Q: A phenylalanine sits on a helix of the target, with a tryptophan one turn along. The target is a Retrotransposon Copia-like N-terminal domain-containing protein from Trametes, possibly just one domain of it, and the binder is a nanobody.

Target sequence: MAQSLDFPEMLLWPDYMHLLGHSNWSGWKRRIRLVCETRGLLAHLDGSTPRPMQSAAHAAQVEVWKRNDSWLRFLLAWNIANKVDISVEGIPAADIWHQLLVKYDRI

Starting nanobody: QVQLQESGGGLVQAGGSLRLSCKASGIIFSKAGMTWYRQAPGKERELVALITPGGRKVTVDSVKGRFTISRDNVQNTVYLEMNNLKPEDTAVYYCNAITRRDVRQYWGQGTQVTVSS

A model of the two together, with the target as the first chain:
């Protein structure tokens, strides 16, 4: 199911709600997961819905996957504070998410 | 009054380059997220690139390696450098600002980019 390419203003959080680091990781993680759950994107976020094979038979599914991935990358990039040192450019949303889990999900 | 004014569009041959500009006023530009969207005839508007106030960038797969977003906080301007243009890049390109104060989106009027083969 493709996501709208415009963001609702309620998902563009003010900077004090952005991920700052270990201090607010658990709450921030929960909010991102709730947004994804509501939109049916949890499996995309955690990497369980891999990009479909590129083929004529799967062209529509690939386009839906790419739109969902772009939407999630936008959501993550906006809601992570600048001081958080992660790579976002040019990588899938699940890879961004994995970096965050490795960095902060240790307790 | 928030105003976003795009410029730099036009007609270009495939393989060519353009630089779009969007000058902003009425906002605290250094604290605003800036985004480029595009809309081809008969298609839904799509995200092209985002640059956050702190300079974090996202570009969509279809323009990866060809388009670069950047910002100049002194001139209150966001740019989209577009290289190796293809006919499928033909669209109206819109500048969008996301303000920290209101967390609202503001839109420019758009600038046409036409890529001929």
């Amino acid at each position: 199911m493709a996501q709208s390419l415009d963001f609702p203003e309620m998902l563009l959080w003010p900077d004090y709600m952005h991920l700052l680091g270990h201090s607010n990781w658990s709450g921030w993680k929960r909010r991102i997961r709730l947004v994804c759950e509501t939109r049916g994107l949890l499996a995309h976020l955690d990497g369980s819905t891999p990009r479909p094979m590129q083929s004529a038979a799967h062209a529509a599914q690939v386009e839906v996957w790419k739109r969902n991935d772009s939407w999630l990358r936008f959501l993550l990039a906006w809601n992570i504070a600048n001081k958080v040192d992660i790579s976002v450019e040019g990588i899938p949303a699940a890879d961004i998410w994995h970096q965050l889990l490795v960095k902060y999900d240790r307790i | 009054q928030v105003q976003l004014q795009e410029s730099g569009g036009g007609l270009v041959q495939a393989g060519g380059s353009l630089r779009l500009s969007c000058k902003a006023s009425g906002i605290i530009f250094s604290k605003a997220g800036m985004t480029w969207y595009r809309q081809a005839p008969g298609k839904e508007r799509e995200l092209v690139a985002l640059i956050t106030p702190g300079g974090r960038k996202v570009t969509v797969d279809s323009v990866k390696g060809r388009f670069t977003i950047s910002r100049d906080n002194v001139q209150n301007t966001v740019y989209l450098e577009m290289n190796n243009l293809k006919p499928e890049d033909t669209a109206v390109y819109y500048c969008n600002a996301i303000t920290r104060r209101d967390v609202r989106q503001y839109w420019g009027q758009g600038t046409q980019v036409t890529v001929s083969s």

How do they meet?

A: All structures and outcomes here come from computed predictions of the interface, not from measurements. Numbering runs sequentially along each chain, without an antibody scheme. The binder's Leu47 and Leu50 rest on that phenylalanine, Phe74, and its Ile98 on the tryptophan, Trp78. Each trial makes one mutation in the reference, the best design so far.

Q: What happens with the binder's Arg56 to Val, in CDR2?

A: Predicted binding is greatly reduced. Arginine lies against the target's Ala77, Ile80 and Val88 and hydrogen-bonds to the backbone of Ile80, Ala81 and Val84. With valine, the model cannot place the binder reliably. A short hydrocarbon side chain offers neither the reach nor the hydrogen-bond donors, which probably explains the loss.

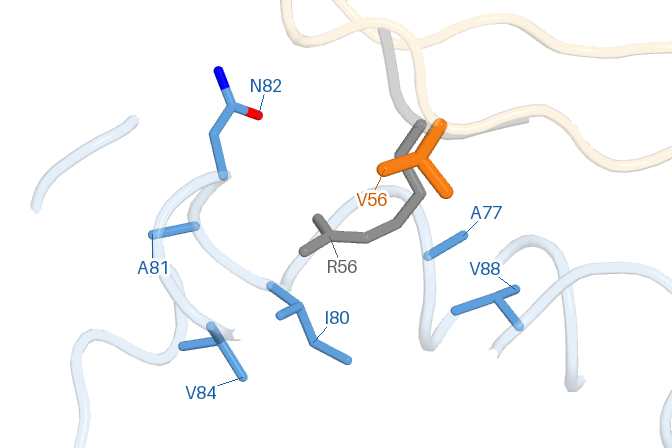
Arg56 to Val near the target's Ala77, Ile80, Ala81 and Val84, with the old side chain gray, the new one orange and target residues blue. These views use one predicted model apiece and draw its polar contacts as dashes; the text counts only contacts that most of the models share.

Q: And Leu50 to Val, also in CDR2?

A: The binder is much less likely to bind, by the model. Leucine presses against the target's Phe74, while the valine variant has no dependable placement. Valine is still hydrophobic, but may be too short to cover the ring.

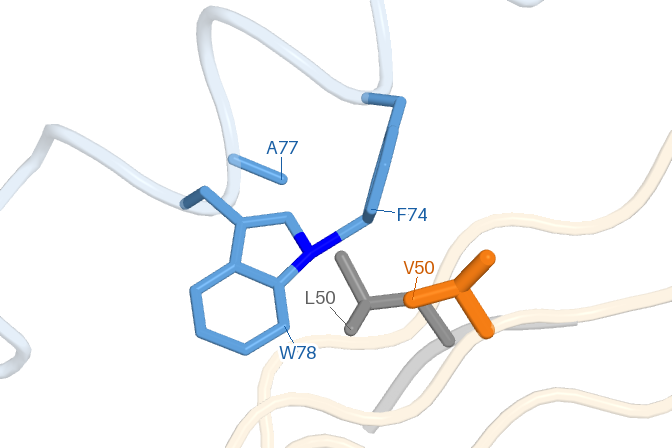
Leu50 to Val beside the target's Phe74, Ala77 and Trp78.

Q: What about a larger side chain, Leu50 to Tyr?

A: Predicted binding is sharply reduced. Leucine's contact with the target's Phe74 gives way to an uncertain arrangement of the whole complex. Aromatic rings can pair well, but this space may not fit tyrosine's bulk or its hydroxyl.

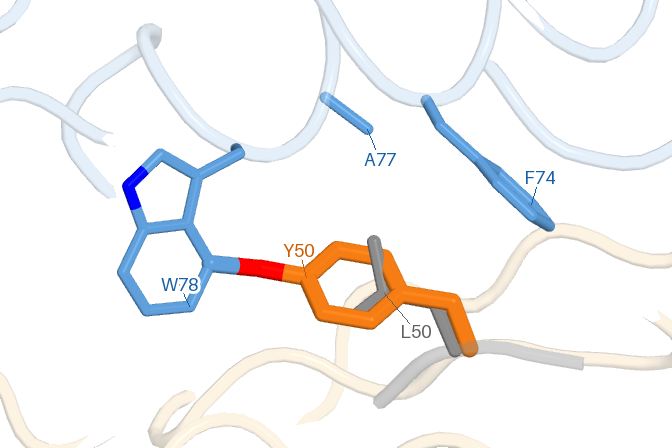
Leu50 to Tyr with the target's Phe74, Ala77 and Trp78.

Q: How does Leu50 to Lys fare?

A: It too is far less likely to bind, by the model, and no trustworthy complex emerges. Lysine would bring a charge to where leucine meets the target's Phe74. Together, these variants suggest a need for both leucine's shape and its nonpolar character, so the reference keeps it.

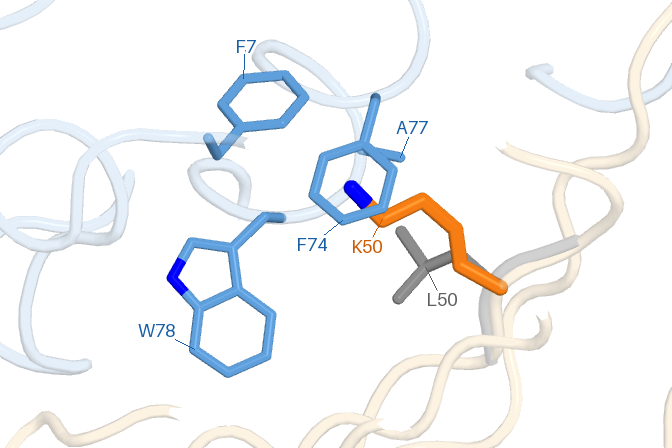
Leu50 to Lys, laid onto the earlier design's pose, near the target's Phe7, Phe74, Ala77 and Trp78.

Q: Further along CDR2, what does Gly54 to Tyr do?

A: Predicted binding is reduced. Glycine only grazes the target's Asn82, whereas tyrosine leans on Ala81 and Asn82 and hydrogen-bonds to His18. Those added contacts do not explain the decline. The loop may need a backbone shape that glycine adopts more easily.

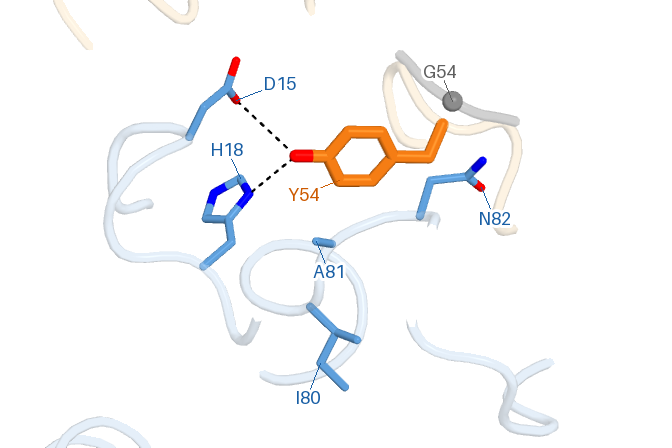
Gly54 to Tyr among the target's His18, Ala81 and Asn82.

Q: And its neighbor, Gly55 to Ala?

A: Predicted binding is essentially unchanged. Neither residue makes lasting contact with the target, and the loop appears to tolerate a methyl group here. The reference retains glycine.

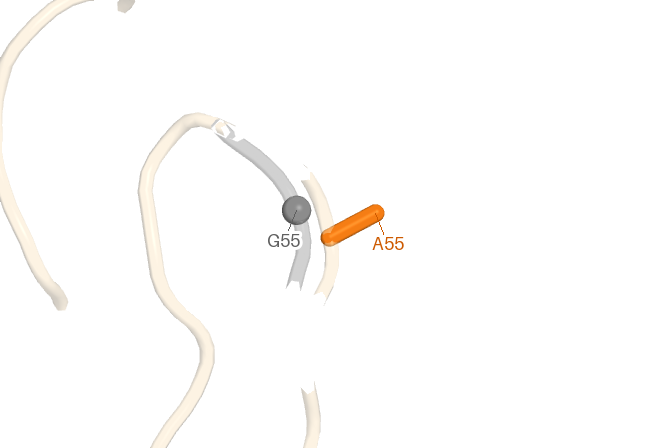
Gly55 to Ala, with no target residue close enough to draw.

Q: What comes of Gly54 to Leu?

A: Predicted binding is heavily reduced. In place of glycine's light touch on the target's Asn82, the model finds no convincing way to seat the binder. Leucine is smaller than tyrosine yet does worse, so size alone cannot be the reason. Both may strain the loop, with tyrosine's contacts partly compensating.

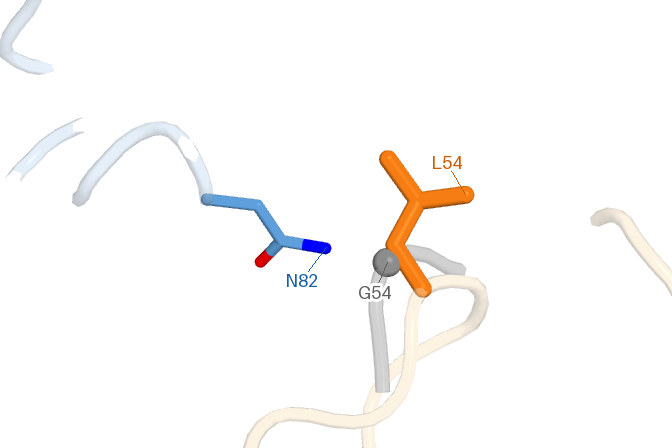
Gly54 to Leu next to the target's Asn82.

Q: In CDR3, what about Arg100 to Lys?

A: The binder is about as likely to bind as before, by the model. Both side chains lie against the target's Asp15 and form a salt bridge with it, so either positive group seems to serve. Arginine stays.

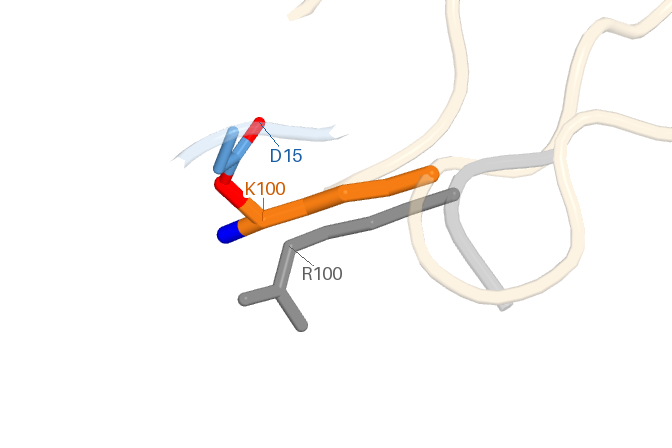
Arg100 to Lys beside the target's Asp15.

Q: What does Ser30 to Arg do in CDR1?

A: Predicted binding is improved, and this becomes the reference. Neither serine nor arginine holds a contact with the target, but the binder's Arg100 now rests against the target's His18. The effect may be indirect, through the arrangement of the loops.

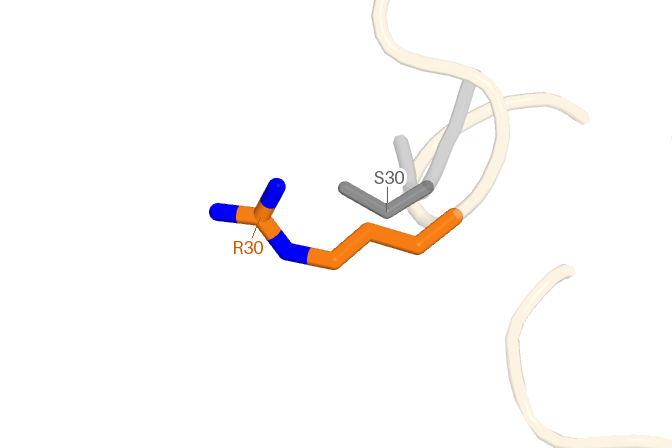
Ser30 to Arg, with no target residue within drawing range.

Q: Next door, Lys31 to Asn?

A: That makes the design less likely to bind, by the model, so lysine remains. Neither residue engages the target steadily. However, the binder's Arg100 loses its contact with the target's His18 and its hydrogen bond to the backbone of Trp78, suggesting that CDR1 influences how CDR3 sits.

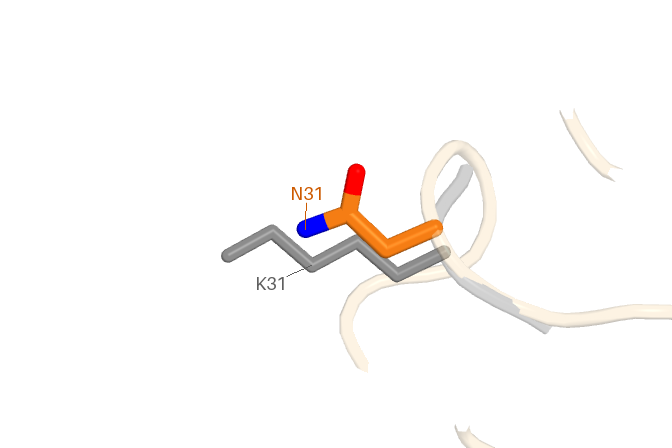
Lys31 to Asn, with no target residue near enough to show.

Q: What is the result of Thr99 to Asp, in CDR3?

A: Predicted binding is greatly improved, and Asp99 joins Arg30 in the reference. Threonine brushes the target's Trp78, while aspartate has no persistent target contact. The gains appear in the binder's framework: Glu44 hydrogen-bonds to the target's Ser4, Arg45 lies against Asp6, and Leu47 makes a backbone-to-backbone hydrogen bond with Leu5. A better hold on the target's N-terminal segment may account for the improvement, though the contacts do not show how aspartate brings it about.

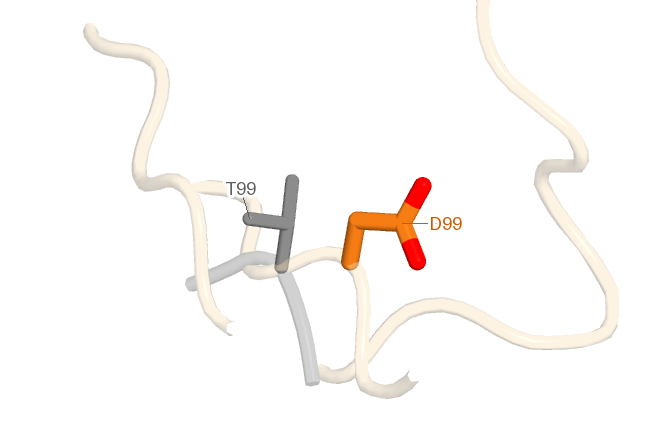
Thr99 to Asp, with no target residue close enough to appear.

Q: Back in CDR2, how about Pro53 to Lys?

A: Predicted binding is reduced. Proline skims the target's Asn82, and lysine instead forms a salt bridge with Asp15. Meanwhile the binder's Arg100 loses its hydrogen bonds to the backbone of the target's Asp15 and Trp78, along with its His18 contact. Lysine may compete with Arg100, or the loop may miss proline's rigidity.

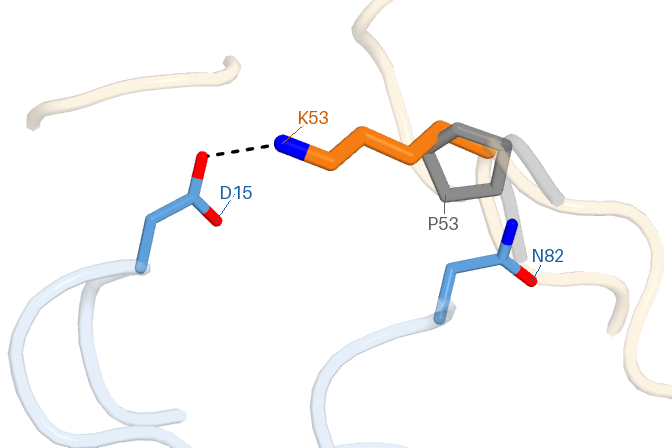
Pro53 to Lys near the target's Asp15 and Asn82.

Q: And Lys57 to Thr, in the same loop?

A: The model makes this variant much less likely to bind. Lysine lies against the target's Glu89, and threonine hydrogen-bonds to it. The binder's Arg100 gains a salt bridge to the target's Asp15, but its Glu44 and Leu47 lose their hydrogen bonds to Ser4 and Leu5, and its Glu46 loses a salt bridge to Arg67. Removing a positive charge beside a glutamate may shift the whole binder. Lysine is kept.

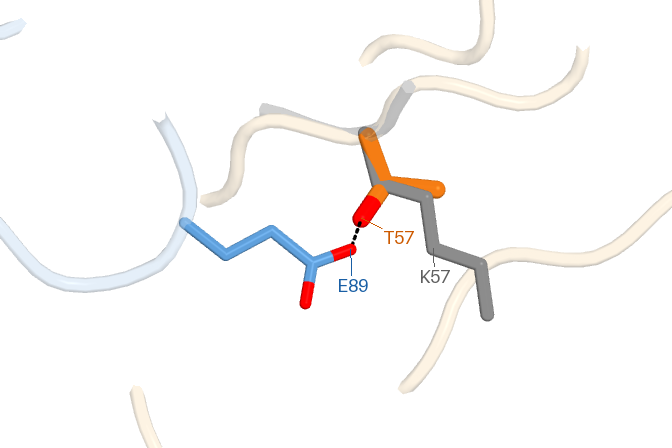
Lys57 to Thr beside the target's Glu89.

Q: What happens with Asp102 to Thr, in CDR3?

A: The design is more likely to bind, by the model, and Thr102 is carried into the reference. Neither residue touches the target consistently, so the contacts do not explain the gain.

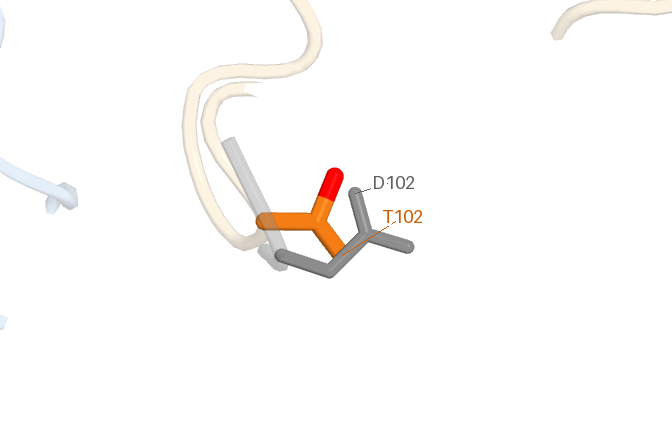
Asp102 to Thr, with no target residue close enough to draw.

Q: What about a nonpolar replacement, Arg100 to Ile?

A: Predicted binding is about the same, and arginine stays. In this reference, its side chain hydrogen-bonds to the target's Asn82 and to the backbone of Trp78 and Ile80. Isoleucine gives those up, but keeps the backbone-to-backbone bond with Asp15 and the contacts with His18 and Trp78, and also leans on Asp15. The binder's Asp61 trades a salt bridge with the target's Arg73 for one with Lys66 and moves clear of the like-charged Asp69. Positive charge therefore seems optional at position 100.

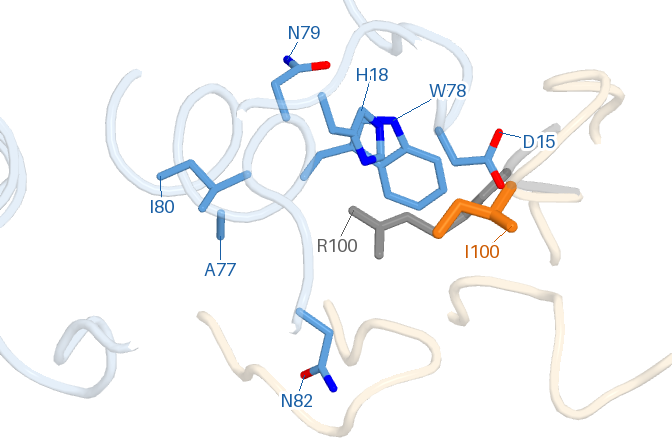
Arg100 to Ile among the target's Asp15, His18, Trp78, Ile80 and Asn82.

Q: How does Gln105 to Glu, also in CDR3, turn out?

A: Predicted binding is strongly reduced. Glutamine lightly touches the target's Glu9 and Leu12, while glutamate rests on Pro8. Despite new contacts elsewhere, the binder's Glu44 loses the target's Ser4, and its Arg45 loses both packing and a salt bridge with Asp6. A negative charge may be unwelcome beside this acidic stretch.

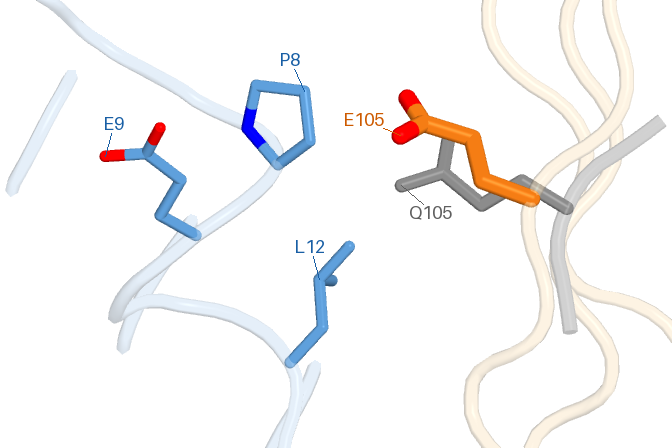
Gln105 to Glu near the target's Pro8, Glu9 and Leu12.

Q: And nearby, Val103 to Arg?

A: By the model, the binder is far less likely to bind. Valine sits against the target's Pro14, and arginine reaches Leu12 as well. The binder's Asp61 gains salt bridges and its Ile98 meets the target's Leu12, yet its Glu44 and Arg45 again let go of the target's Ser4 and Asp6. A long, charged side chain on this nonpolar patch may tilt the binder away from them.

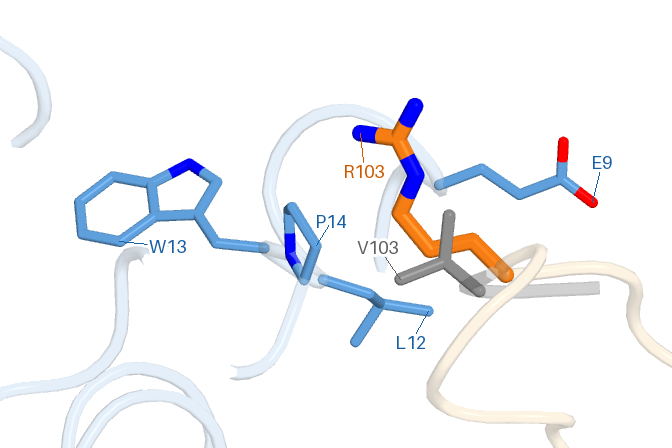
Val103 to Arg with the target's Leu12, Trp13 and Pro14.

Q: Returning to CDR2, what does Arg56 to Lys do?

A: It leaves predicted binding roughly unchanged. Lysine keeps arginine's contact with the target's Val88 and its hydrogen bond to the backbone of Val84, and bonds to the backbone of Asn82 instead of Ile80 and Ala81. Either long, positive side chain can apparently satisfy this loop's carbonyl oxygens. The reference keeps arginine.

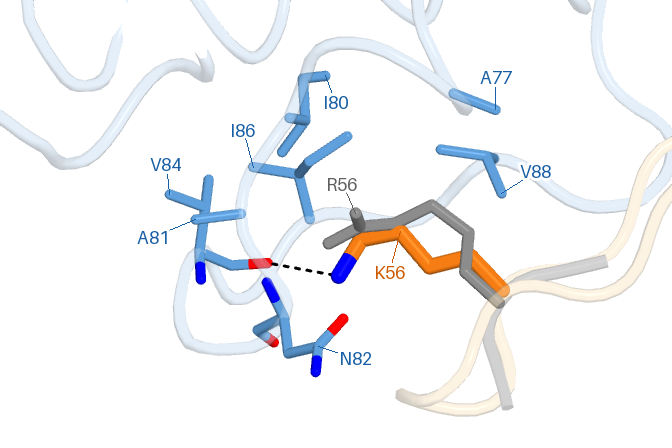
Arg56 to Lys among the target's Ile80, Ala81, Asn82, Val84 and Val88.

Q: And the opposite charge, Arg56 to Glu?

A: Predicted binding is severely reduced, and the model no longer settles on a reliable complex. Glutamate cannot replace arginine's hydrogen bonds to the backbone of the target's Ile80, Ala81 and Val84, and probably repels those carbonyl oxygens. That fits the valine and lysine results.

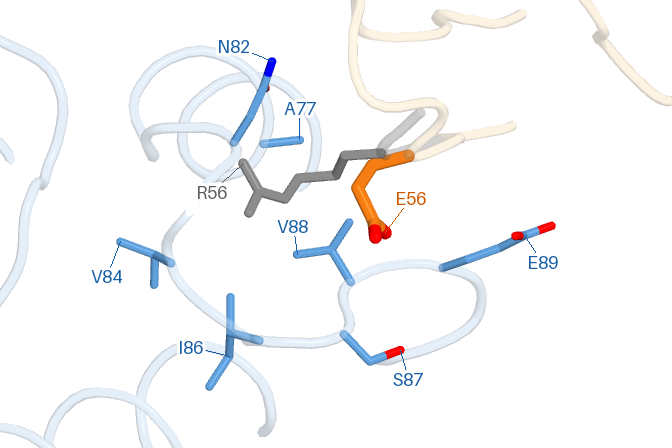
Arg56 to Glu near the target's Ala77, Asn82, Val84 and Val88.

Q: Which design is best overall?

A: The one carrying Ser30 to Arg, Thr99 to Asp and Asp102 to Thr. Its predicted binding is greatly improved over the start, and its modelled interface is confident, although none of the new side chains steadily contacts the target.

Final nanobody: QVQLQESGGGLVQAGGSLRLSCKASGIIFRKAGMTWYRQAPGKERELVALITPGGRKVTVDSVKGRFTISRDNVQNTVYLEMNNLKPEDTAVYYCNAIDRRTVRQYWGQGTQVTVSS

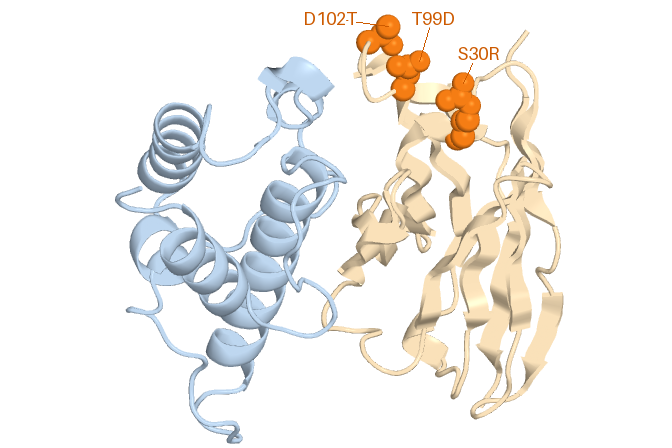
The whole final complex, with the target pale blue, the binder pale orange and the side chains that differ from the start as orange spheres.

Q: So what does this target want from a binder?

A: The predictions favor leucine at binder position 50, covering the target's Phe74 and Trp78, and arginine or lysine at 56, donating hydrogen bonds to the target's backbone around Ile80 to Val84. They favor keeping the binder's Lys31, Pro53, Gly54, Lys57, Val103 and Gln105, along with Arg30, Asp99 and Thr102, which seem to help indirectly. Position 100 accepts arginine, lysine or isoleucine.

The binder's framework residues 44 to 47 should keep their hold on the target's Ser4, Leu5 and Asp6, since several large predicted losses coincide with its weakening. The predictions argue against a smaller, bulkier or charged residue at binder position 50, a short nonpolar or acidic one at 56, large side chains at 54, arginine at 103 and glutamate at 105. They also disfavor new local contacts that come at the cost of established ones elsewhere.